Reading a nanobody interface on a Bacillus transglycosylase

The surface our nanobody covers on its target, a Bacillus transglycosylase, has two parts. One is helical and mixes charged side chains with hydrophobic ones, and the other is made of strands and loops from the first half of the chain.

Target sequence: MAVQCDECLKDFEVRPKERPLNNSGIEEMYFECPHCSKHYTVIITDRETRKLIRKVKRLRQTPDSVKEADEIQRQIKTKVDALKEEYRRA

Starting nanobody: ELQLVESGGGLVQAGGSLTVSCAASGFSLDYYLMHWSRQAPGKERELVATINYDGMTLYADTVKGRFTISRDNAKNTLYLQMNSLKPEDTAMYYCARSLIGDVYDYYWGQGTQVTVSG

Co-folded model of the target and the binder:
């Protein structure tokens, strides 16, 4: 997906990357504008959140599990909202 | 049980405005990534706007400044406000859902046609 950078106004392709934020299993998925290095955080996860993400991916392979998948997605959102607030970039 | 139903498409004059809506059933849209895509005749489907779980938005360069994606969690409805419409915006507009952890695993709606004349 080609998008326009909010900072330098040039177009770029979104290419997500992952990096650790600490030694305790906190990871960030992010992308950057290749022209000006504007940083965009997609999601910050911990080990428990990544287990939930794997679980919901398995459930999507079972069409009758829609309500269970939605409940797990609710739990994931709660966790990643808290992680992003805790690890907010200034 | 799981449904995405787009509405609000129609015929509009160039320079005009239109809002399309996507009503979600069977899931709470604020727990997912939500997208608008479009497909013009003879062209590949392209993403035009995304709203992340935390409200961050991204737009294709062809629509940025003219289109606004938003959601109303109380109504479980996704919106695309389209301003300054051009004939090249003519397409079938689809809403889509993807998982927070798997942004490419889309669930698609049926689409609503937007036709821009002039």
């Amino acid at each position: 997906m080609a998008v326009q950078c909010d900072e330098c106004l040039k177009d770029f392709e979104v290419r997500p990357k992952e990096r650790p934020l600490n030694n305790s299993g906190i990871e960030e998925m992010y992308f950057e504008c290749p022209h000006c290095s504007k940083h965009y955080t997609v999601i910050i996860t911990d080990r428990e959140t990544r287990k939930l993400i794997r679980k919901v991916k398995r459930l999507r392979q079972t069409p009758d599990s829609v309500k269970e998948a939605d409940e797990i997605q609710r739990q994931i959102k709660t966790k990643v909202d808290a992680l992003k607030e805790e690890y907010r970039r200034a | 049980e799981l449904q995405l139903v787009e509405s609000g498409g129609g015929l509009v004059q160039a320079g005009g405005s239109l809002t399309v809506s996507c009503a979600a059933s069977g899931f709470s849209l604020d727990y997912y990534l939500m997208h608008w895509s479009r497909q013009a005749p003879g062209k590949e489907r392209e993403l035009v706007a995304t709203i992340n779980y935390d409200g961050m938005t991204l737009y294709a360069d062809t629509v940025k400044g003219r289109f606004t994606i938003s959601r109303d969690n109380a109504k479980n409805t996704l919106y695309l406000q389209m301003n300054s419409l051009k004939p090249e915006d003519t397409a079938m507009y689809y809403c889509a859902r993807s998982l927070i952890g798997d942004v490419y695993d889309y669930y698609w709606g049926q689409g609503t046609q937007v036709t821009v004349s002039g």

Every structure and outcome here is computed rather than measured, with effects on binding predicted from modelled interfaces. Numbering runs sequentially along each chain, not by an antibody scheme. Target residues are always marked as such, and all others belong to the nanobody. Each round begins from the best design so far, and its replacements are dropped unless we say they are kept.

Round 1. Is the version with D54Y and G101F a better binder than the starting design?

Prediction: No, it is a far poorer one. D54 in CDR2 forms a salt bridge with target K84, while G101 in CDR3 grazes target I53 and K57. With both replaced, the nanobody cannot be placed reliably. The lost charge, the added bulk or both could be responsible.

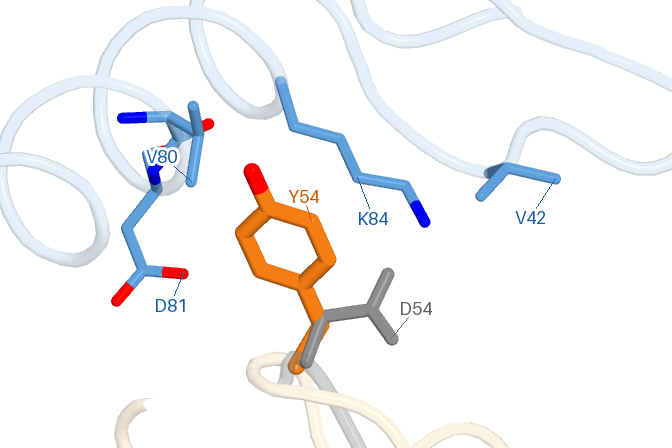
D54Y laid onto the earlier pose near target V42, V80, D81 and K84, with the old side chain gray, the new one orange and target residues blue. The close-ups each come from a single predicted structure, whose polar contacts are dashed; the text counts only contacts that most of the models share.

Round 2. Do M56E and I100V reduce binding to the target?

Prediction: Yes, they reduce it sharply. M56 in CDR2 only brushes target Y40 and T41, but I100 in CDR3 nestles against target I43, I76 and K77. The variant has no dependable pose. Valine may underfill that largely hydrophobic patch, though we cannot separate this from the new charge at 56.

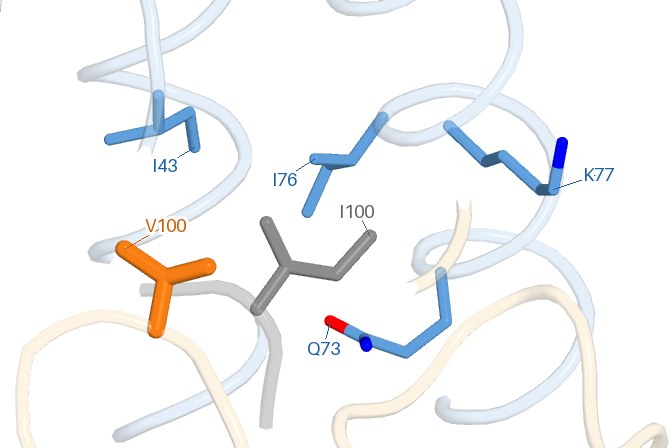
I100V laid onto the earlier pose, with target I43, Q73, I76 and K77.

Round 3. Any binding penalty from D30K?

Prediction: Yes, a large one. D30 in CDR1 rests against target K77, and with lysine there the model settles on no clear arrangement. Repulsion between two neighbouring positive charges is a plausible cause.

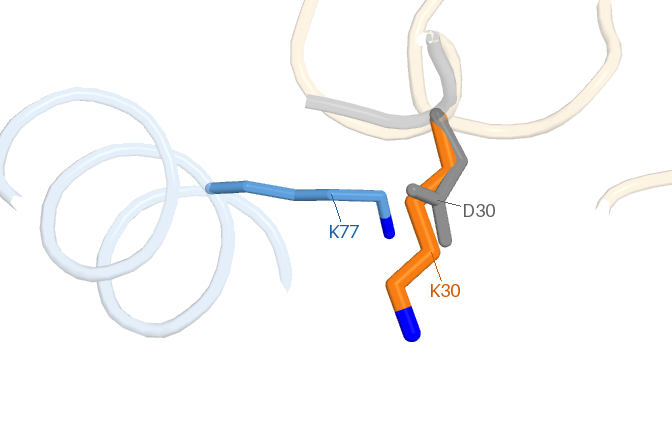
D30K laid onto the earlier pose, beside target K77.

Round 4. Does L99H make a better binder than the best design so far?

Prediction: No, a much poorer one. L99 in CDR3 lies against V56, R60 and Q73 on the target's helices. Histidine leaves the pose uncertain, perhaps because a flat, polar ring substitutes badly for leucine's hydrocarbon packing.

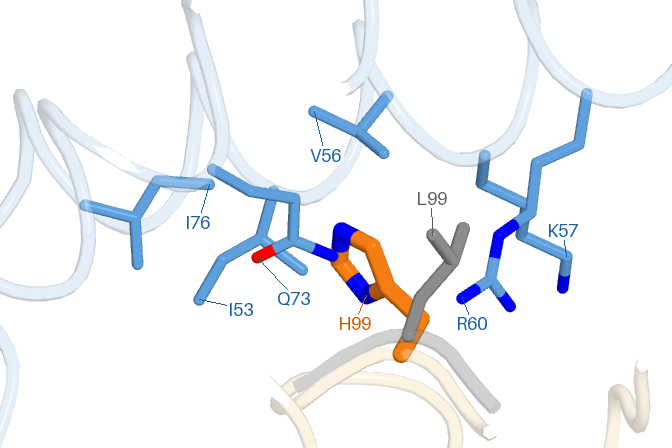
L99H among target residues including V56, K57, R60 and Q73.

Round 5. Does D105E weaken binding?

Prediction: No, it strengthens it. D105 in CDR3 makes a salt bridge with target R60, whereas the longer glutamate holds no consistent contact with the target. The contacts do not explain this gain. We keep D105E.

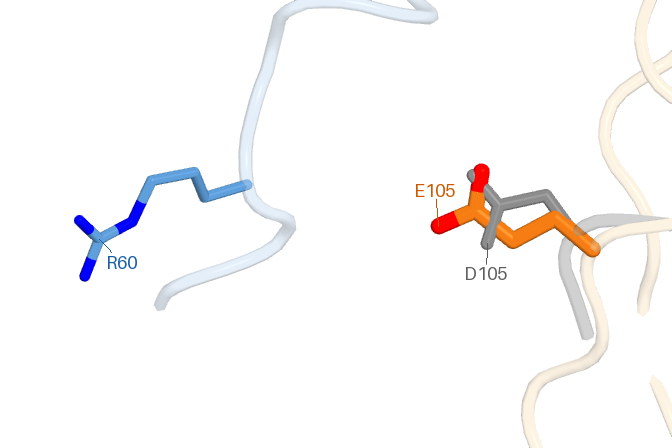
D105E beside target R60.

Round 6. Is there a binding penalty from N52F with V103I?

Prediction: None; they bring a bonus. In CDR2, N52 gives up a hydrogen bond to the backbone of target V42, and F52 instead presses against target F31 and V42 on the strands. In CDR3, V103 has no lasting contact, while I103 reaches target P16.

Nearby, Y53 takes up a hydrogen bond to the target V42 backbone, L58 meets target V3 and D61 meets target Q4, although L99 leaves target V56. Broader hydrophobic contact probably helps, but neither replacement can claim the credit alone. We keep both.

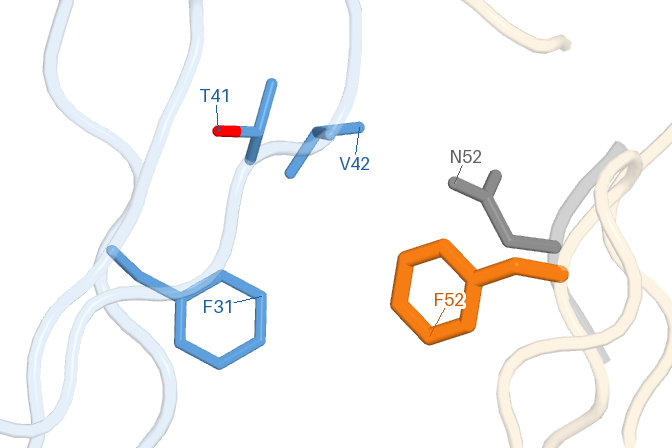
N52F with target F31, T41 and V42.

Round 7. Is the F27Y version a better binder than the best design so far?

Prediction: No, it is far poorer. F27 in CDR1 leans on target D70, while tyrosine only skims target R60 and D70. Y32 loses its hydrogen bond to target D70, Y53 loses its hold on target V42 and I43, and R97 comes near the similarly charged target R60. One extra hydroxyl seems to shift how the whole nanobody sits.

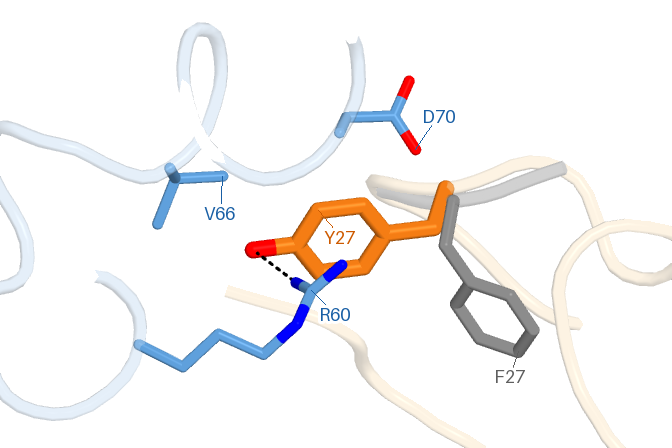
F27Y with target R60, V66 and D70.

Round 8. Do S28T and Y104V reduce binding?

Prediction: No, binding holds about level. In CDR1, T28 retains serine's backbone hydrogen bond to target D70 and adds one from its side chain. In CDR3, Y104 touches target M1 and hydrogen bonds to the backbone of target M1 and V14. Valine trades these for contact with target P16, while I103 gains target V42. The gains and losses may cancel.

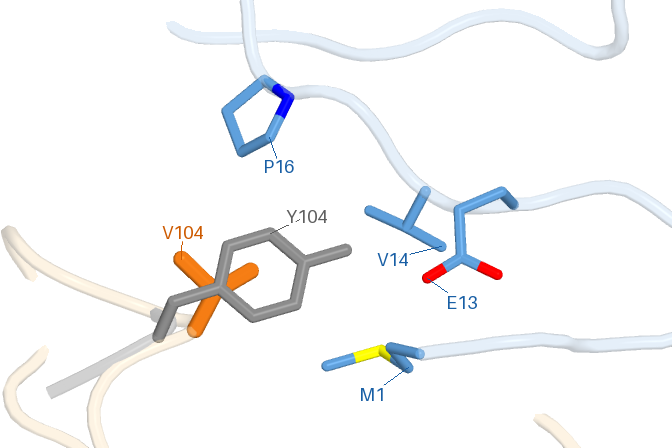
Y104V with target M1, E13, V14 and P16.

Round 9. Any cost to binding from G101I?

Prediction: Yes, a heavy one. G101 sits just within reach of target M29, I43, I53 and K57, and isoleucine yields no trustworthy pose. Those mostly hydrophobic neighbours look inviting, but there may be no room for a large side chain, or the loop may need glycine's flexibility. Either reading also fits G101F in round 1.

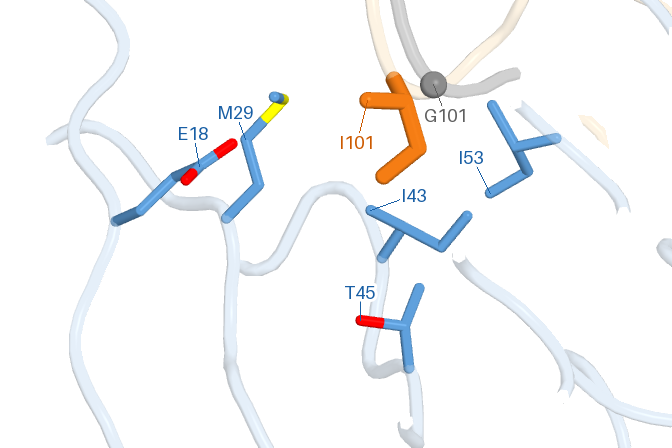
G101I with target E18, M29, I43, T45 and I53.

Round 10. Do M56H and L58I together give us a better binder?

Prediction: No, a much poorer one. In the best design so far, both CDR2 residues lie against target Y40, and L58 also covers target V3 and F31. The variant cannot be positioned with any certainty. A polar ring and a differently branched side chain could each spoil this hydrophobic fit, and we cannot say which matters more.

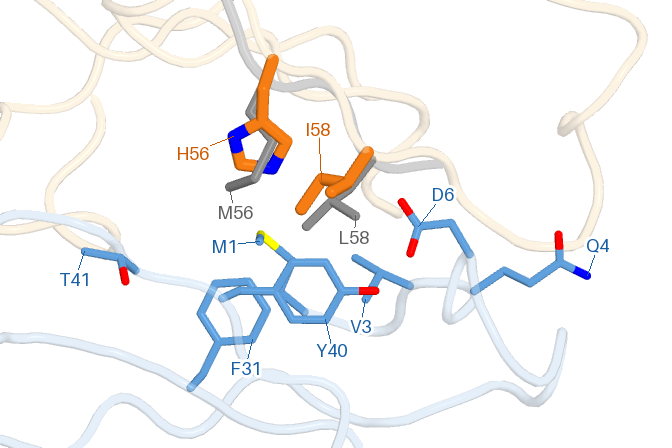
L58I and M56H near target residues including V3, F31 and Y40.

Round 11. Does L99S reduce binding to the target?

Prediction: Yes, severely. L99 at this stage rests on target K57. Serine instead hydrogen bonds to target R60, and framework K64 gains a bond to the backbone of target Q4. However, F52, M56 and L58 lose contact with target F31, Y40 and V3, respectively. Together with L99H, this suggests that polar groups cannot stand in for leucine's packing.

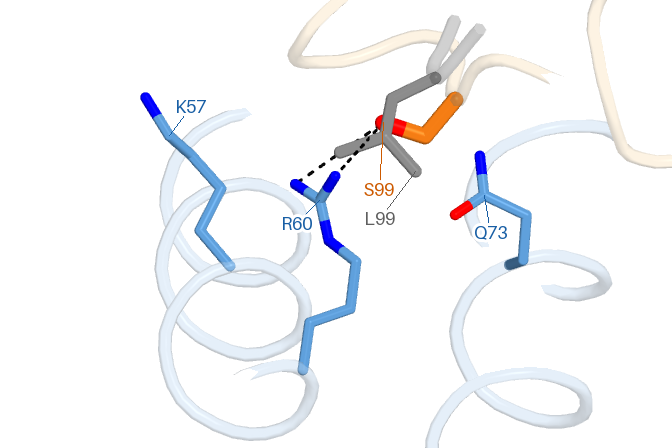
L99S with target K57, R60 and Q73.

Round 12. Does S28D carry a binding penalty?

Prediction: Yes, it does. The backbone hydrogen bond to target D70 survives, but F52, Y53 and M56 part from target F31, K77 and Y40, respectively. Since neutral threonine appears tolerated in round 8, the likely trouble is placing one negative charge beside another.

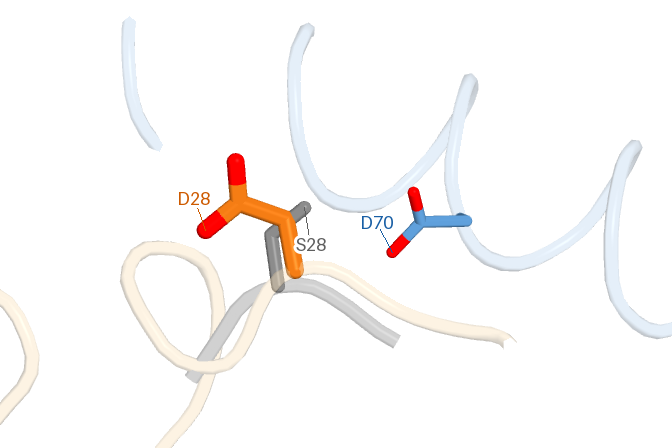
S28D beside target D70.

Round 13. Is the version with G26Q and E105D a better binder than the best design so far?

Prediction: Yes, it is the better binder. G26 in CDR1 lightly touches target V66 and D70, and glutamine merely grazes target V66. Aspartate returns to position 105 and restores the salt bridge with target R60. It is tempting to credit that bridge, but its removal accompanies a gain in round 5, and neither replacement is isolated here. We keep both.

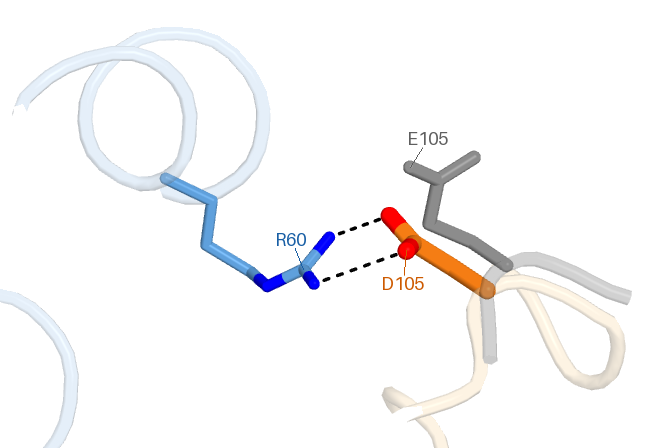
E105D beside target R60.

Round 14. Does I103Y weaken binding?

Prediction: Yes, greatly. I103 contacts target P16, while tyrosine reaches both target V14 and P16, and L99 gains target Q73. Next door, however, Y104 loses its packing and its hydrogen bond with target M1. The larger ring may gain its contact by displacing a useful neighbour.

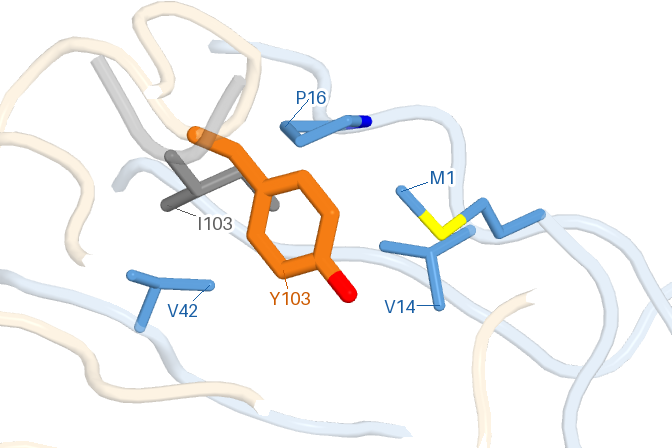
I103Y with target M1, V14, P16 and V42.

Round 15. Any binding penalty from Y106V?

Prediction: Yes, there is a penalty. Y106 in CDR3 makes only glancing contact with target M1 and R60, and valine makes none that persists. Y104 again loses its hold on target M1, so the ring at 106 may serve mainly to support the loop.

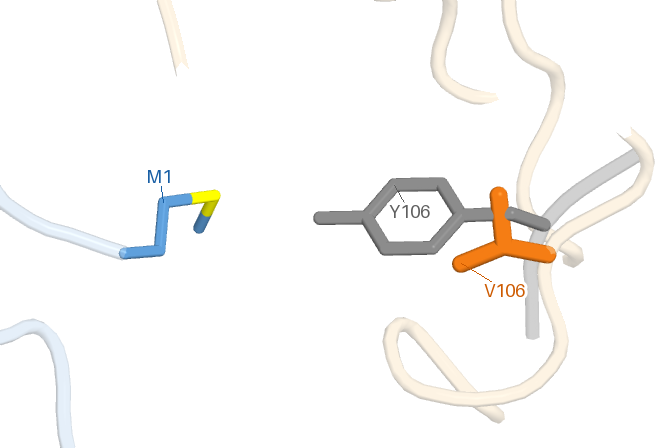
Y106V near target M1.

Round 16. Does Y31F give a better binder than the best design so far?

Prediction: No, they are on par. Either ring at this CDR1 position lies along target D70, Q73, R74 and K77, with the same backbone hydrogen bond to target Q73. The tyrosine hydroxyl appears dispensable.

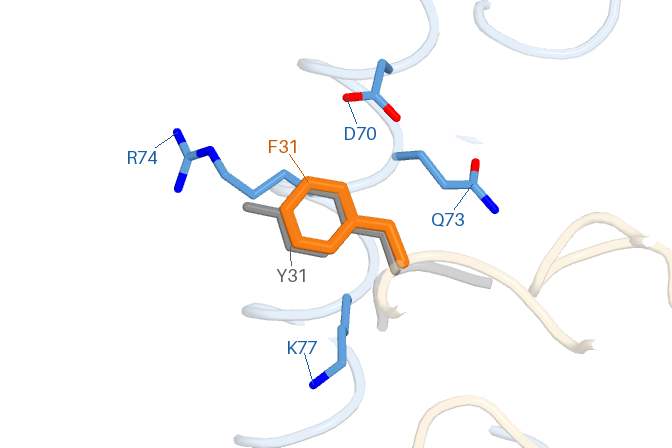
Y31F with target D70, Q73, R74 and K77.

Round 17. Do Y31Q and Y104A reduce binding?

Prediction: Yes, by a wide margin. Q31 retains the backbone hydrogen bond and the packing with target Q73 and R74, but no longer covers target D70 and K77. Alanine gives up the contacts Y104 makes with target M1, V14 and P16, and Y32 loses its hydrogen bond to target D70. Removing both rings probably sacrifices too much contact, though each one's share is unknown.

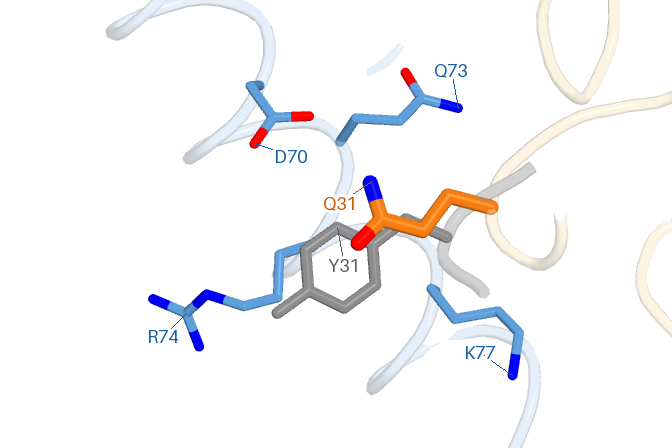
Y31Q with target D70, Q73, R74 and K77.

The best design overall comes from round 13 and is predicted to bind far better than the start, with a confidently modelled interface. It carries G26Q, N52F and V103I, with position 105 back at its original aspartate.

Final nanobody: ELQLVESGGGLVQAGGSLTVSCAASQFSLDYYLMHWSRQAPGKERELVATIFYDGMTLYADTVKGRFTISRDNAKNTLYLQMNSLKPEDTAMYYCARSLIGDIYDYYWGQGTQVTVSG

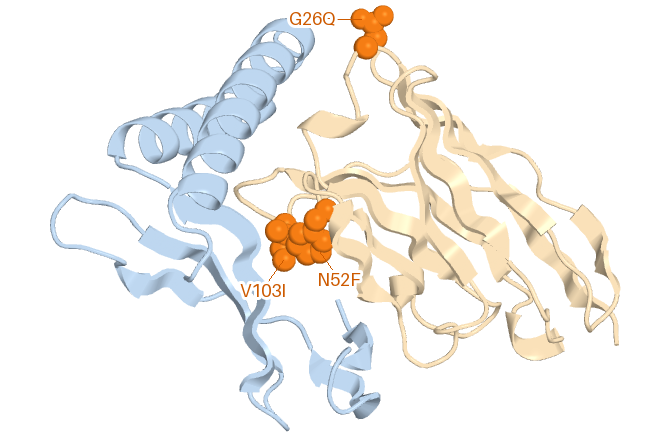
The whole final complex, with the target pale blue, the nanobody pale orange and side chains that differ from the start as orange spheres.

What, then, does this target want from a binder? Along its helices, the predictions favor phenylalanine at 27, a small neutral residue at 28, an aromatic ring at 31 and the Y32 hydrogen bond, all gathered around target D70. They also favor hydrophobic L99 and probably I100, followed by glycine at 101. Aspartates at 54, 102 and 105 pair with target K84, K57 and R60, though no round shows that any one bridge is essential.

Across the target's strands and loops, the predictions favor hydrophobic coverage by F52, M56, L58 and I103 as a group. Y104 bonds to the target backbone, apparently supported by Y106, although valine at 104 is tolerated alongside S28T.

The predictions argue against a hydroxyl on the ring at 27, negative charge at 28, positive charge at 30, polar residues at 99, bulk at 101 and tyrosine at 103. Where a replacement adds a contact, check its neighbours too, since several variants gain one and still lose predicted binding as other contacts slip.